Scientist: The target is a nucleoside-diphosphate-sugar epimerases-like protein from Bacillota: MLLIIGITGHSGRYFLQELIKNKYEENIRCIVRETSDTSMLDSSGLKIEKVVGDIREKKFIDRCMKGVDIVVHIVNIRYTLQIIKTSH

The starting antibody Fv is: VH: QVQLQETGGGLVQPGASMKLSCKASGFTYDNSPMYWVRQRPGQGLEWVAWIIFADGKLDYNDKVKGRATITRDTSSNTAYLQMSSLTSEDTAVYYCARGARFREYWGQGTTVTVSS VL: DIVLTQTPLTLPVSPGQRATISCRASQSLSDDGPSILQWYQQKPGQPPKLLVYWVSILASGVPARFSGSGSGTDFTLTIHPVEPEDFATYFCQQLENGRITFGGGTKLEIK

In silico complex, binder last:
């Protein structure tokens, strides 16, 4: 499973577009804010699970990491990819 | 094979209510929106409402807000559109649509006629 | 809500020619990210069919003679070469902020 942090932010549209172009087939978990517009996620055709919460809360992040093989943390214009393989 | 089927259209009196159903079969993905689009005779397409099956998030076109209710039943893979206070402006073919894996599926539509 | 204005209303073309259909948005569909705009085909008595999404990505099963382009407020659908089965009405559609609007349509007619 792919976990994405920051998908609804400024640079997230570019990353989402690339996933769509490549017809990415694996399950995706996206962390979103409750107030975020998620229309682009909902209409993407990707296997997306949306999860609402605060990434600064350890309990929340620990729950989000269950079953996750790869983490992508999207920040501003400069993408910072954090790849974490988890043991299951 | 993915299919959508609208039901519940027909002739209704002005001021009455209607309830349309959209049953989905062959779907395996629940996080795509199910949405209603209508088309008045000889006119273009107009979005009515959408709902996300997974979380129940929804929105309405302002033209129907206050008299429309979109709901879903996840156990039967069915979405519903209920509208009240119908007028002749609500006469249209009502389509339901849903995306799945880089395709978009549409039903054949159900016709609602609000007679004078 | 964002208004989509399509031109022309009617486009007469002959099979084998190029057809170009324009869609103009009343405001930009993104600041500096990719625009999100769809194109649909509709034939009489049939539901709409998705052709293009995210400006330029073809939906599954759509022939390569269809292509989309554009950015900001100006978008185009190009059909080249036009085939007999392509005579239909075409709609653009946007979904910014979850607020879906369609263009008024362009009818592609045999010349």

Colleague: The structures and binding outcomes here are all predictions, with no measurements behind them.

Scientist: Numbering each chain sequentially, does the heavy D55F/light G33L variant lose affinity?

Colleague: Yes, predicted affinity falls sharply. Heavy Asp55 forms a salt bridge with target Lys50, which phenylalanine cannot make, while leucine adds bulk where light Gly33 grazes target Tyr14. The variant has no reliable pose, and either edit could be responsible.

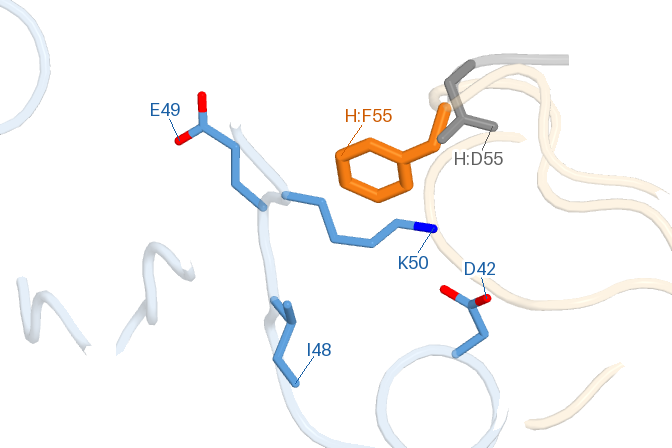
Heavy D55F is overlaid on the earlier pose, with the old side chain gray, the new one orange, and target Asp42, Ile48, Glu49 and Lys50 blue. These views use one predicted model apiece and draw its polar contacts as dashes; the description keeps to bonds found in a majority of the models.

Scientist: Does light P34V/S35K undermine what the running best does well?

Colleague: Yes, it undermines predicted binding. Light Pro34 rests against target Arg13, Tyr14 and Gln17, and its backbone hydrogen-bonds to that arginine, which light Ser35 only brushes. The new pose is uncertain, but valine may loosen the loop, and lysine may repel the arginine.

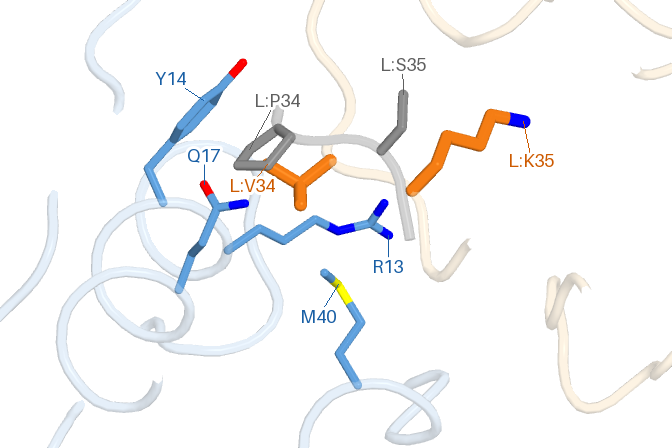
Light P34V/S35K is shown with target Arg13, Tyr14, Gln17 and Met40.

Scientist: What happens to binding in the heavy N31S/R101D variant?

Colleague: It is predicted to go down. Both original residues hydrogen-bond to the target's backbone, heavy Asn31 at Ile48 and heavy Arg101 at Tyr24 and Gly45. The shorter replacements may not reach, though there is no dependable structure to confirm it.

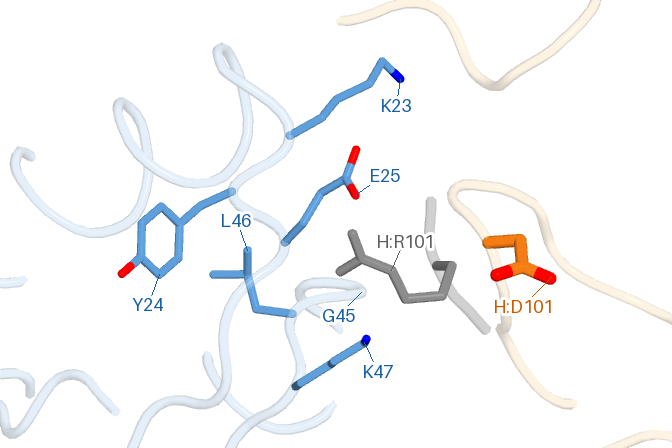
Heavy R101D is overlaid on the earlier pose beside target Tyr24, Glu25, Gly45 and Lys47.

Scientist: True or false: heavy N31M/light I36W strengthens binding.

Colleague: False; predicted binding gets much weaker. Methionine lacks the hydrogen-bonding amide of heavy Asn31, and tryptophan may be too large where light Ile36 fits against target Arg13 and Met40. With the pose unresolved, both explanations are inferences.

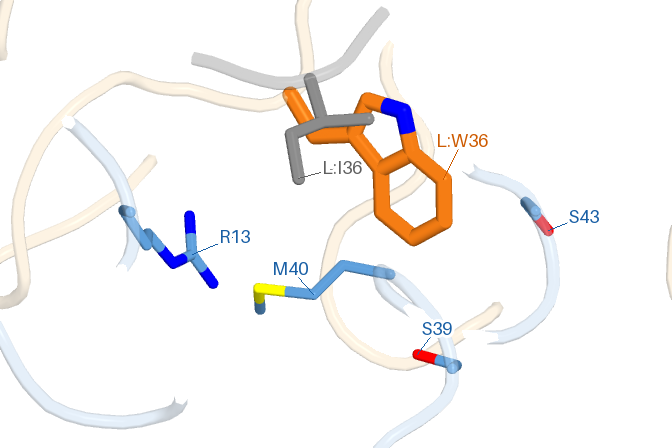
Light I36W is shown with target Arg13, Ser39, Met40 and Ser43.

Scientist: Does heavy F102N/light G33L bind less well than the running best?

Colleague: Yes, far less well in the prediction, with no clear placement. Heavy Phe102 lies against target Ile20, Lys23, Gly45 and Leu46, a largely nonpolar surface that asparagine probably covers poorly. Light G33L again accompanies a large loss, so it may contribute.

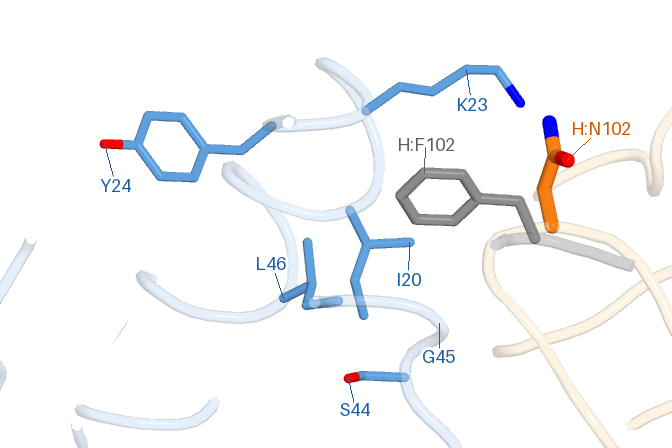
Heavy F102N is overlaid on the earlier pose beside target Ile20, Lys23, Gly45 and Leu46.

Scientist: Is heavy Y29P/R101I worth pursuing for binding?

Colleague: No, it is expected to bind far worse. Heavy Tyr29 and Arg101 both lean on target Lys47. Isoleucine cannot supply arginine's side-chain hydrogen bonds, and proline may distort its loop, although the new arrangement is uncertain.

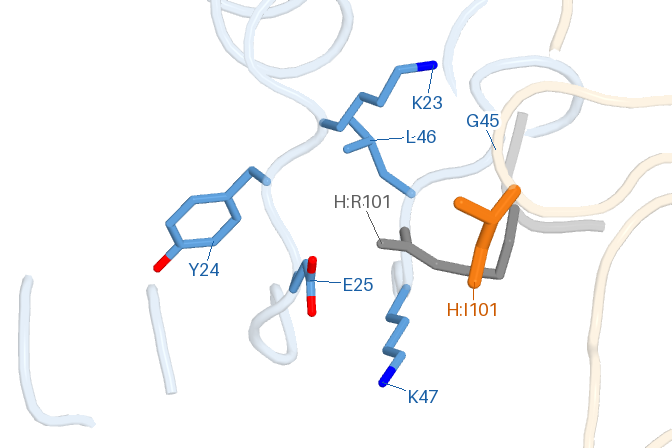
Heavy R101I is overlaid on the earlier pose beside target Tyr24, Gly45 and Lys47.

Scientist: Does the heavy P33R/light L95T variant lose affinity?

Colleague: No, predicted affinity is preserved. Heavy Pro33 sits against target Asp42; arginine adds a salt bridge there and a hydrogen bond to target Ser39. Light Thr95, like the leucine, only skims the target. Heavy Tyr29 loses its contact with target Lys47, perhaps offsetting the gains.

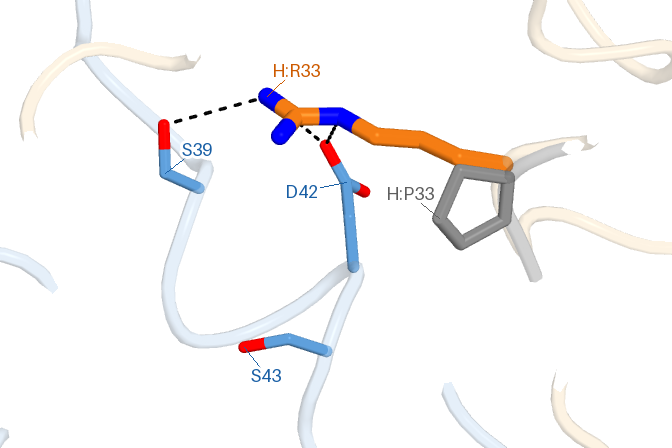
Heavy P33R is shown with target Ser39, Asp42 and Ser43.

Scientist: Does heavy D55S undermine the running best?

Colleague: No, it is predicted to keep pace. The salt bridge to target Lys50 disappears, as does light Asp32's hydrogen bond to target His10, so both look dispensable. The earlier loss with heavy D55F/light G33L probably involves more than the missing bridge.

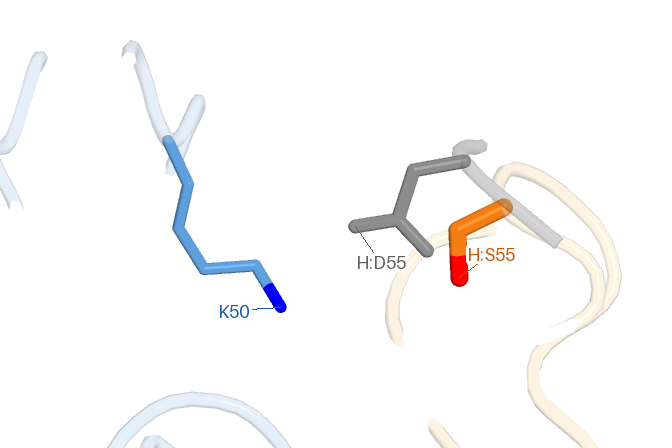
Heavy D55S is shown with target Lys50.

Scientist: What happens to binding with light L95S?

Colleague: It is expected to stay put. Light Leu95 grazes target Ser39 and Ser43, and serine grazes only the former, so there seems to be little to lose.

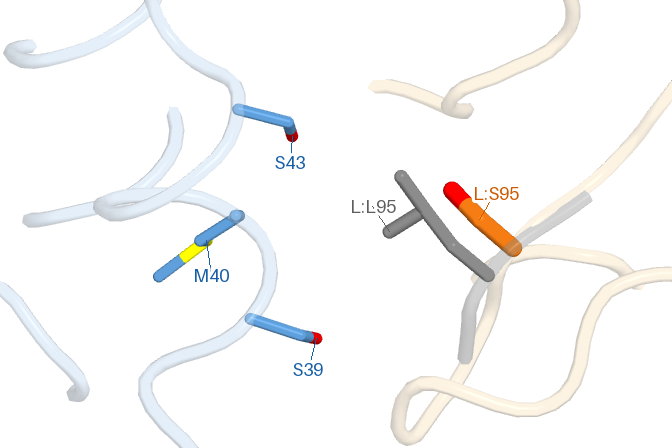
Light L95S is shown with target Ser39, Met40 and Ser43.

Scientist: True or false: light I36L/L95S strengthens binding.

Colleague: False; computed binding is essentially unchanged. Light Leu36 still meets target Arg13 and Met40 and adds Ser39, while light Ser95 stays marginal. Light Trp54 gains a hydrogen bond to target Ser43 and contact with Ser44 but leaves Gln17, and light Ile57 leaves target Lys21. It looks like an even trade.

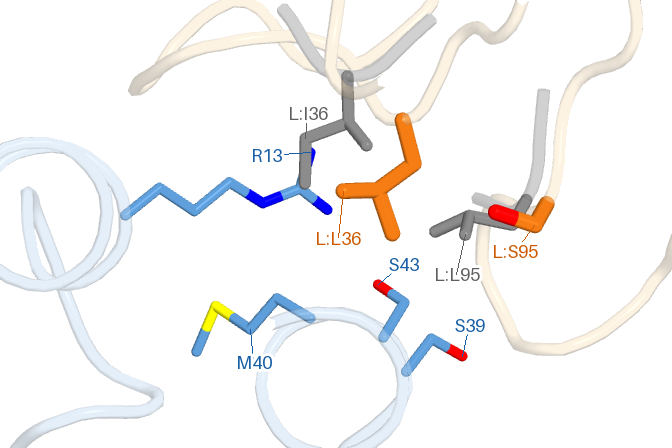
Light I36L/L95S is shown with target Arg13, Ser39, Met40 and Ser43.

Scientist: Does light L95I bind less well than the running best?

Colleague: No, about as well, by prediction. Isoleucine remains at the fringe of target Ser39 and Ser43. Hydrogen bonds from heavy Arg101 to target Tyr24 and light Asp32 to target His10 drop out, as does light Ile36's contact with target Arg13, without evident cost.

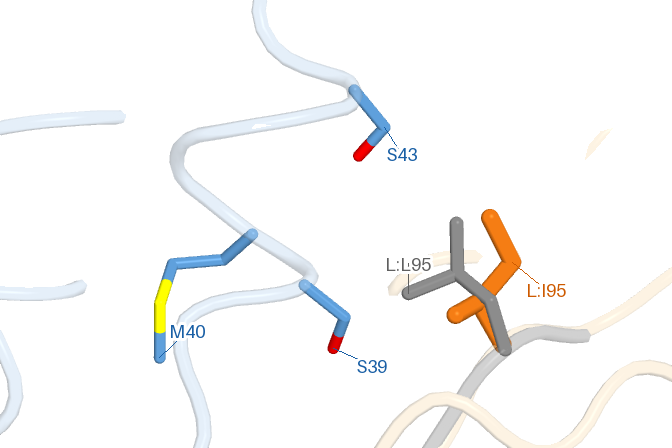
Light L95I is shown with target Ser39, Met40 and Ser43.

Scientist: Is heavy K57A/light D32N worth pursuing?

Colleague: No, predicted binding is far worse, and no trustworthy pose emerges. Heavy Lys57 hardly reaches target Glu34 and Thr38, and light Asp32's hydrogen bond to target His10 vanishes harmlessly in other variants. Both edits remove a charge, but the contacts don't explain the drop.

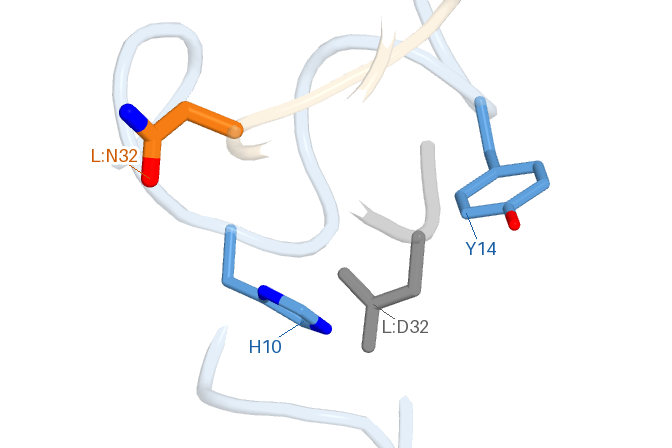
Light D32N is overlaid on the earlier pose beside target His10 and Tyr14.

Scientist: Does the heavy R101N/light W54D variant lose affinity?

Colleague: Yes, a great deal of predicted affinity is lost. Light Trp54 spreads across target Leu16, Gln17, Ile20 and Met40, a mostly hydrophobic patch where aspartate should be costly to bury. Asparagine also lacks heavy Arg101's reach and charge. The pose is unsettled, and the effects can't be separated.

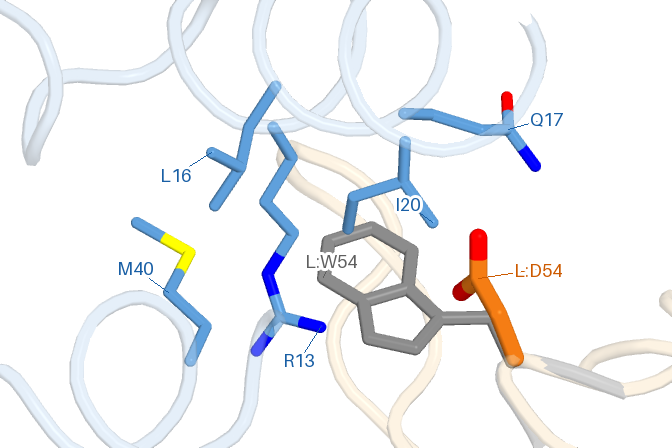
Light W54D is overlaid on the earlier pose beside target Leu16, Gln17, Ile20 and Met40.

Scientist: Does light S35A/N97K undermine the running best, which is still the starting design?

Colleague: No, it is predicted to build on it, and it becomes the running best. Light Asn97's backbone hydrogen bond to target Asp37 gives way to lysine resting against that residue, where opposite charges may help. Light Ala35 gives up a faint contact with target Arg13, and light Asp32 loses its bond to target His10. Neither edit can take sole credit.

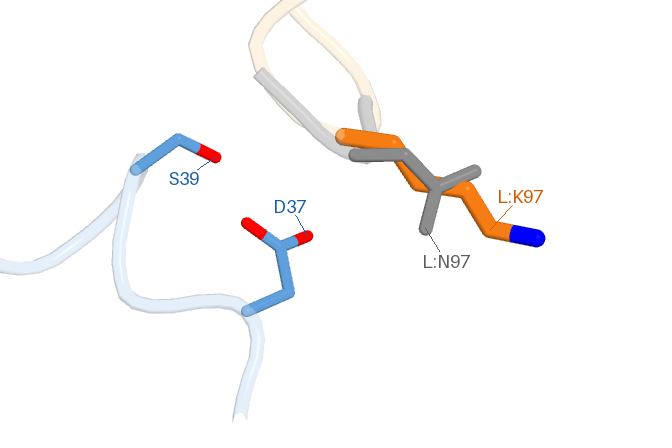
Light N97K is shown with target Asp37 and Ser39.

Scientist: What happens to binding when light I36V is added?

Colleague: It is predicted to go up, so the edit carries forward. The smaller valine keeps target Met40 and releases Arg13. Light Leu95 and Glu96 now also reach that methionine, and heavy Arg101 gains a salt bridge to target Glu25. Trimming the side chain may let its neighbours settle closer.

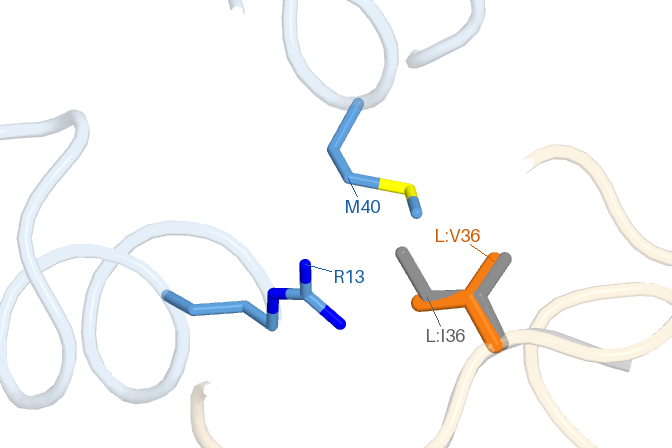
Light I36V is shown with target Arg13 and Met40.

Scientist: True or false: light K97N/G98S strengthens binding.

Colleague: False; modelled binding gets much weaker, and the running best stands. Light residue 97 now makes a backbone hydrogen bond to target Asp37 with either side chain, but the reversion removes a positive charge. Serine loses light Gly98's backbone hydrogen bond to target Ser39, perhaps because that geometry needs glycine's flexibility. Light Leu95 and Glu96 also leave target Met40, and regained bonds to target Tyr24 and His10 apparently don't compensate.

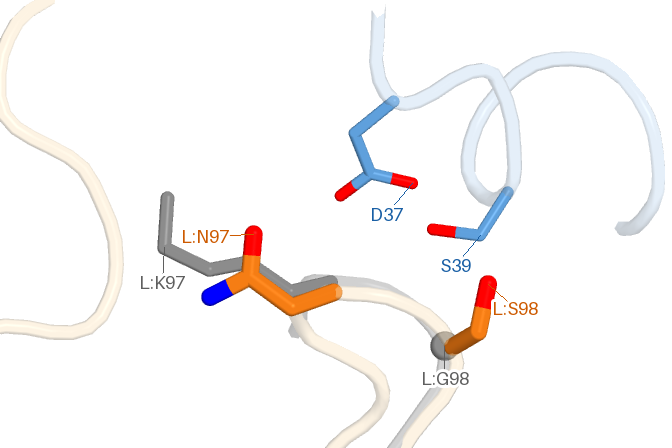
Light K97N/G98S is shown with target Asp37 and Ser39.

Scientist: Does heavy G99K/light E96L bind less well than the running best?

Colleague: No, it is predicted to bind better, and both edits are kept. Heavy Gly99 has no stable contact, whereas lysine hydrogen-bonds to the backbone of target Ser43. Light Leu96 gives up glutamate's salt bridge to target Arg13 and its contact with Met40. Light Pro34's hydrogen bond and light Trp54's contact with that arginine also go, as does light Leu95's contact with the methionine. The new bond may outweigh these losses, but neither edit appears alone.

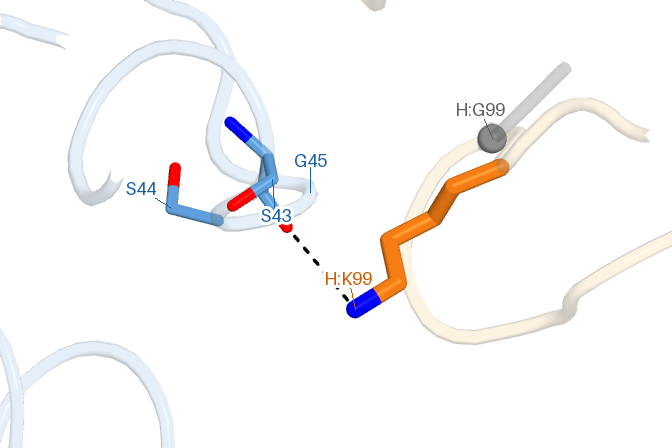
Heavy G99K is shown with target Ser43, Ser44 and Gly45.

Scientist: Which design is best overall?

Colleague: The one carrying heavy G99K and light S35A/I36V/E96L/N97K. It is predicted to bind far better than the start, with moderate confidence in its interface: VH: QVQLQETGGGLVQPGASMKLSCKASGFTYDNSPMYWVRQRPGQGLEWVAWIIFADGKLDYNDKVKGRATITRDTSSNTAYLQMSSLTSEDTAVYYCARKARFREYWGQGTTVTVSS VL: DIVLTQTPLTLPVSPGQRATISCRASQSLSDDGPAVLQWYQQKPGQPPKLLVYWVSILASGVPARFSGSGSGTDFTLTIHPVEPEDFATYFCQQLLKGRITFGGGTKLEIK

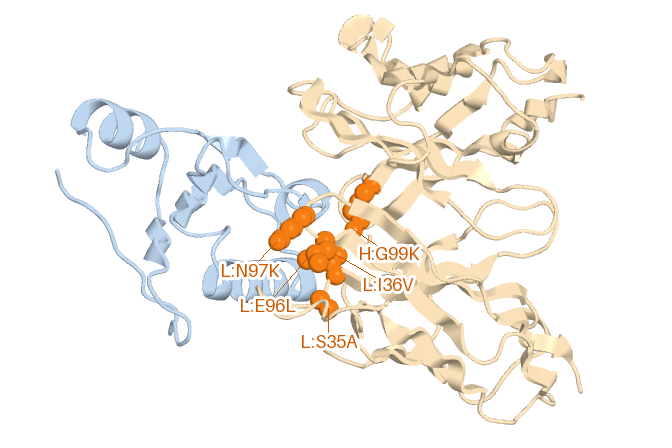
The final complex shows the target in pale blue and the binder in pale orange, with side chains that differ from the start as orange spheres.

Scientist: What does this target want from a binder?

Colleague: The predictions favor aromatic residues at heavy 102 and light 54, covering the hydrophobic surface around target Ile20. They favor side chains that hydrogen-bond to the target's backbone, as heavy Asn31, Lys99 and Arg101 do, and proline at light 34 against the target's helix. Near target Asp37 and Ser39, they favor a positive light Lys97 followed by Gly98. Most of this rests on paired edits; the clearest single gain comes from a small hydrophobic valine at light 36, against target Met40.

In the starting design, light 95 tolerates several side chains and heavy 55 tolerates serine, and salt bridges alone are a poor guide to predicted binding. The changes to avoid are those that accompany losses: polar replacements for heavy Phe102 or light Trp54, shorter residues at heavy 101, added bulk at light 33 or 36, and removing the charges of heavy Lys57 and light Asp32 together.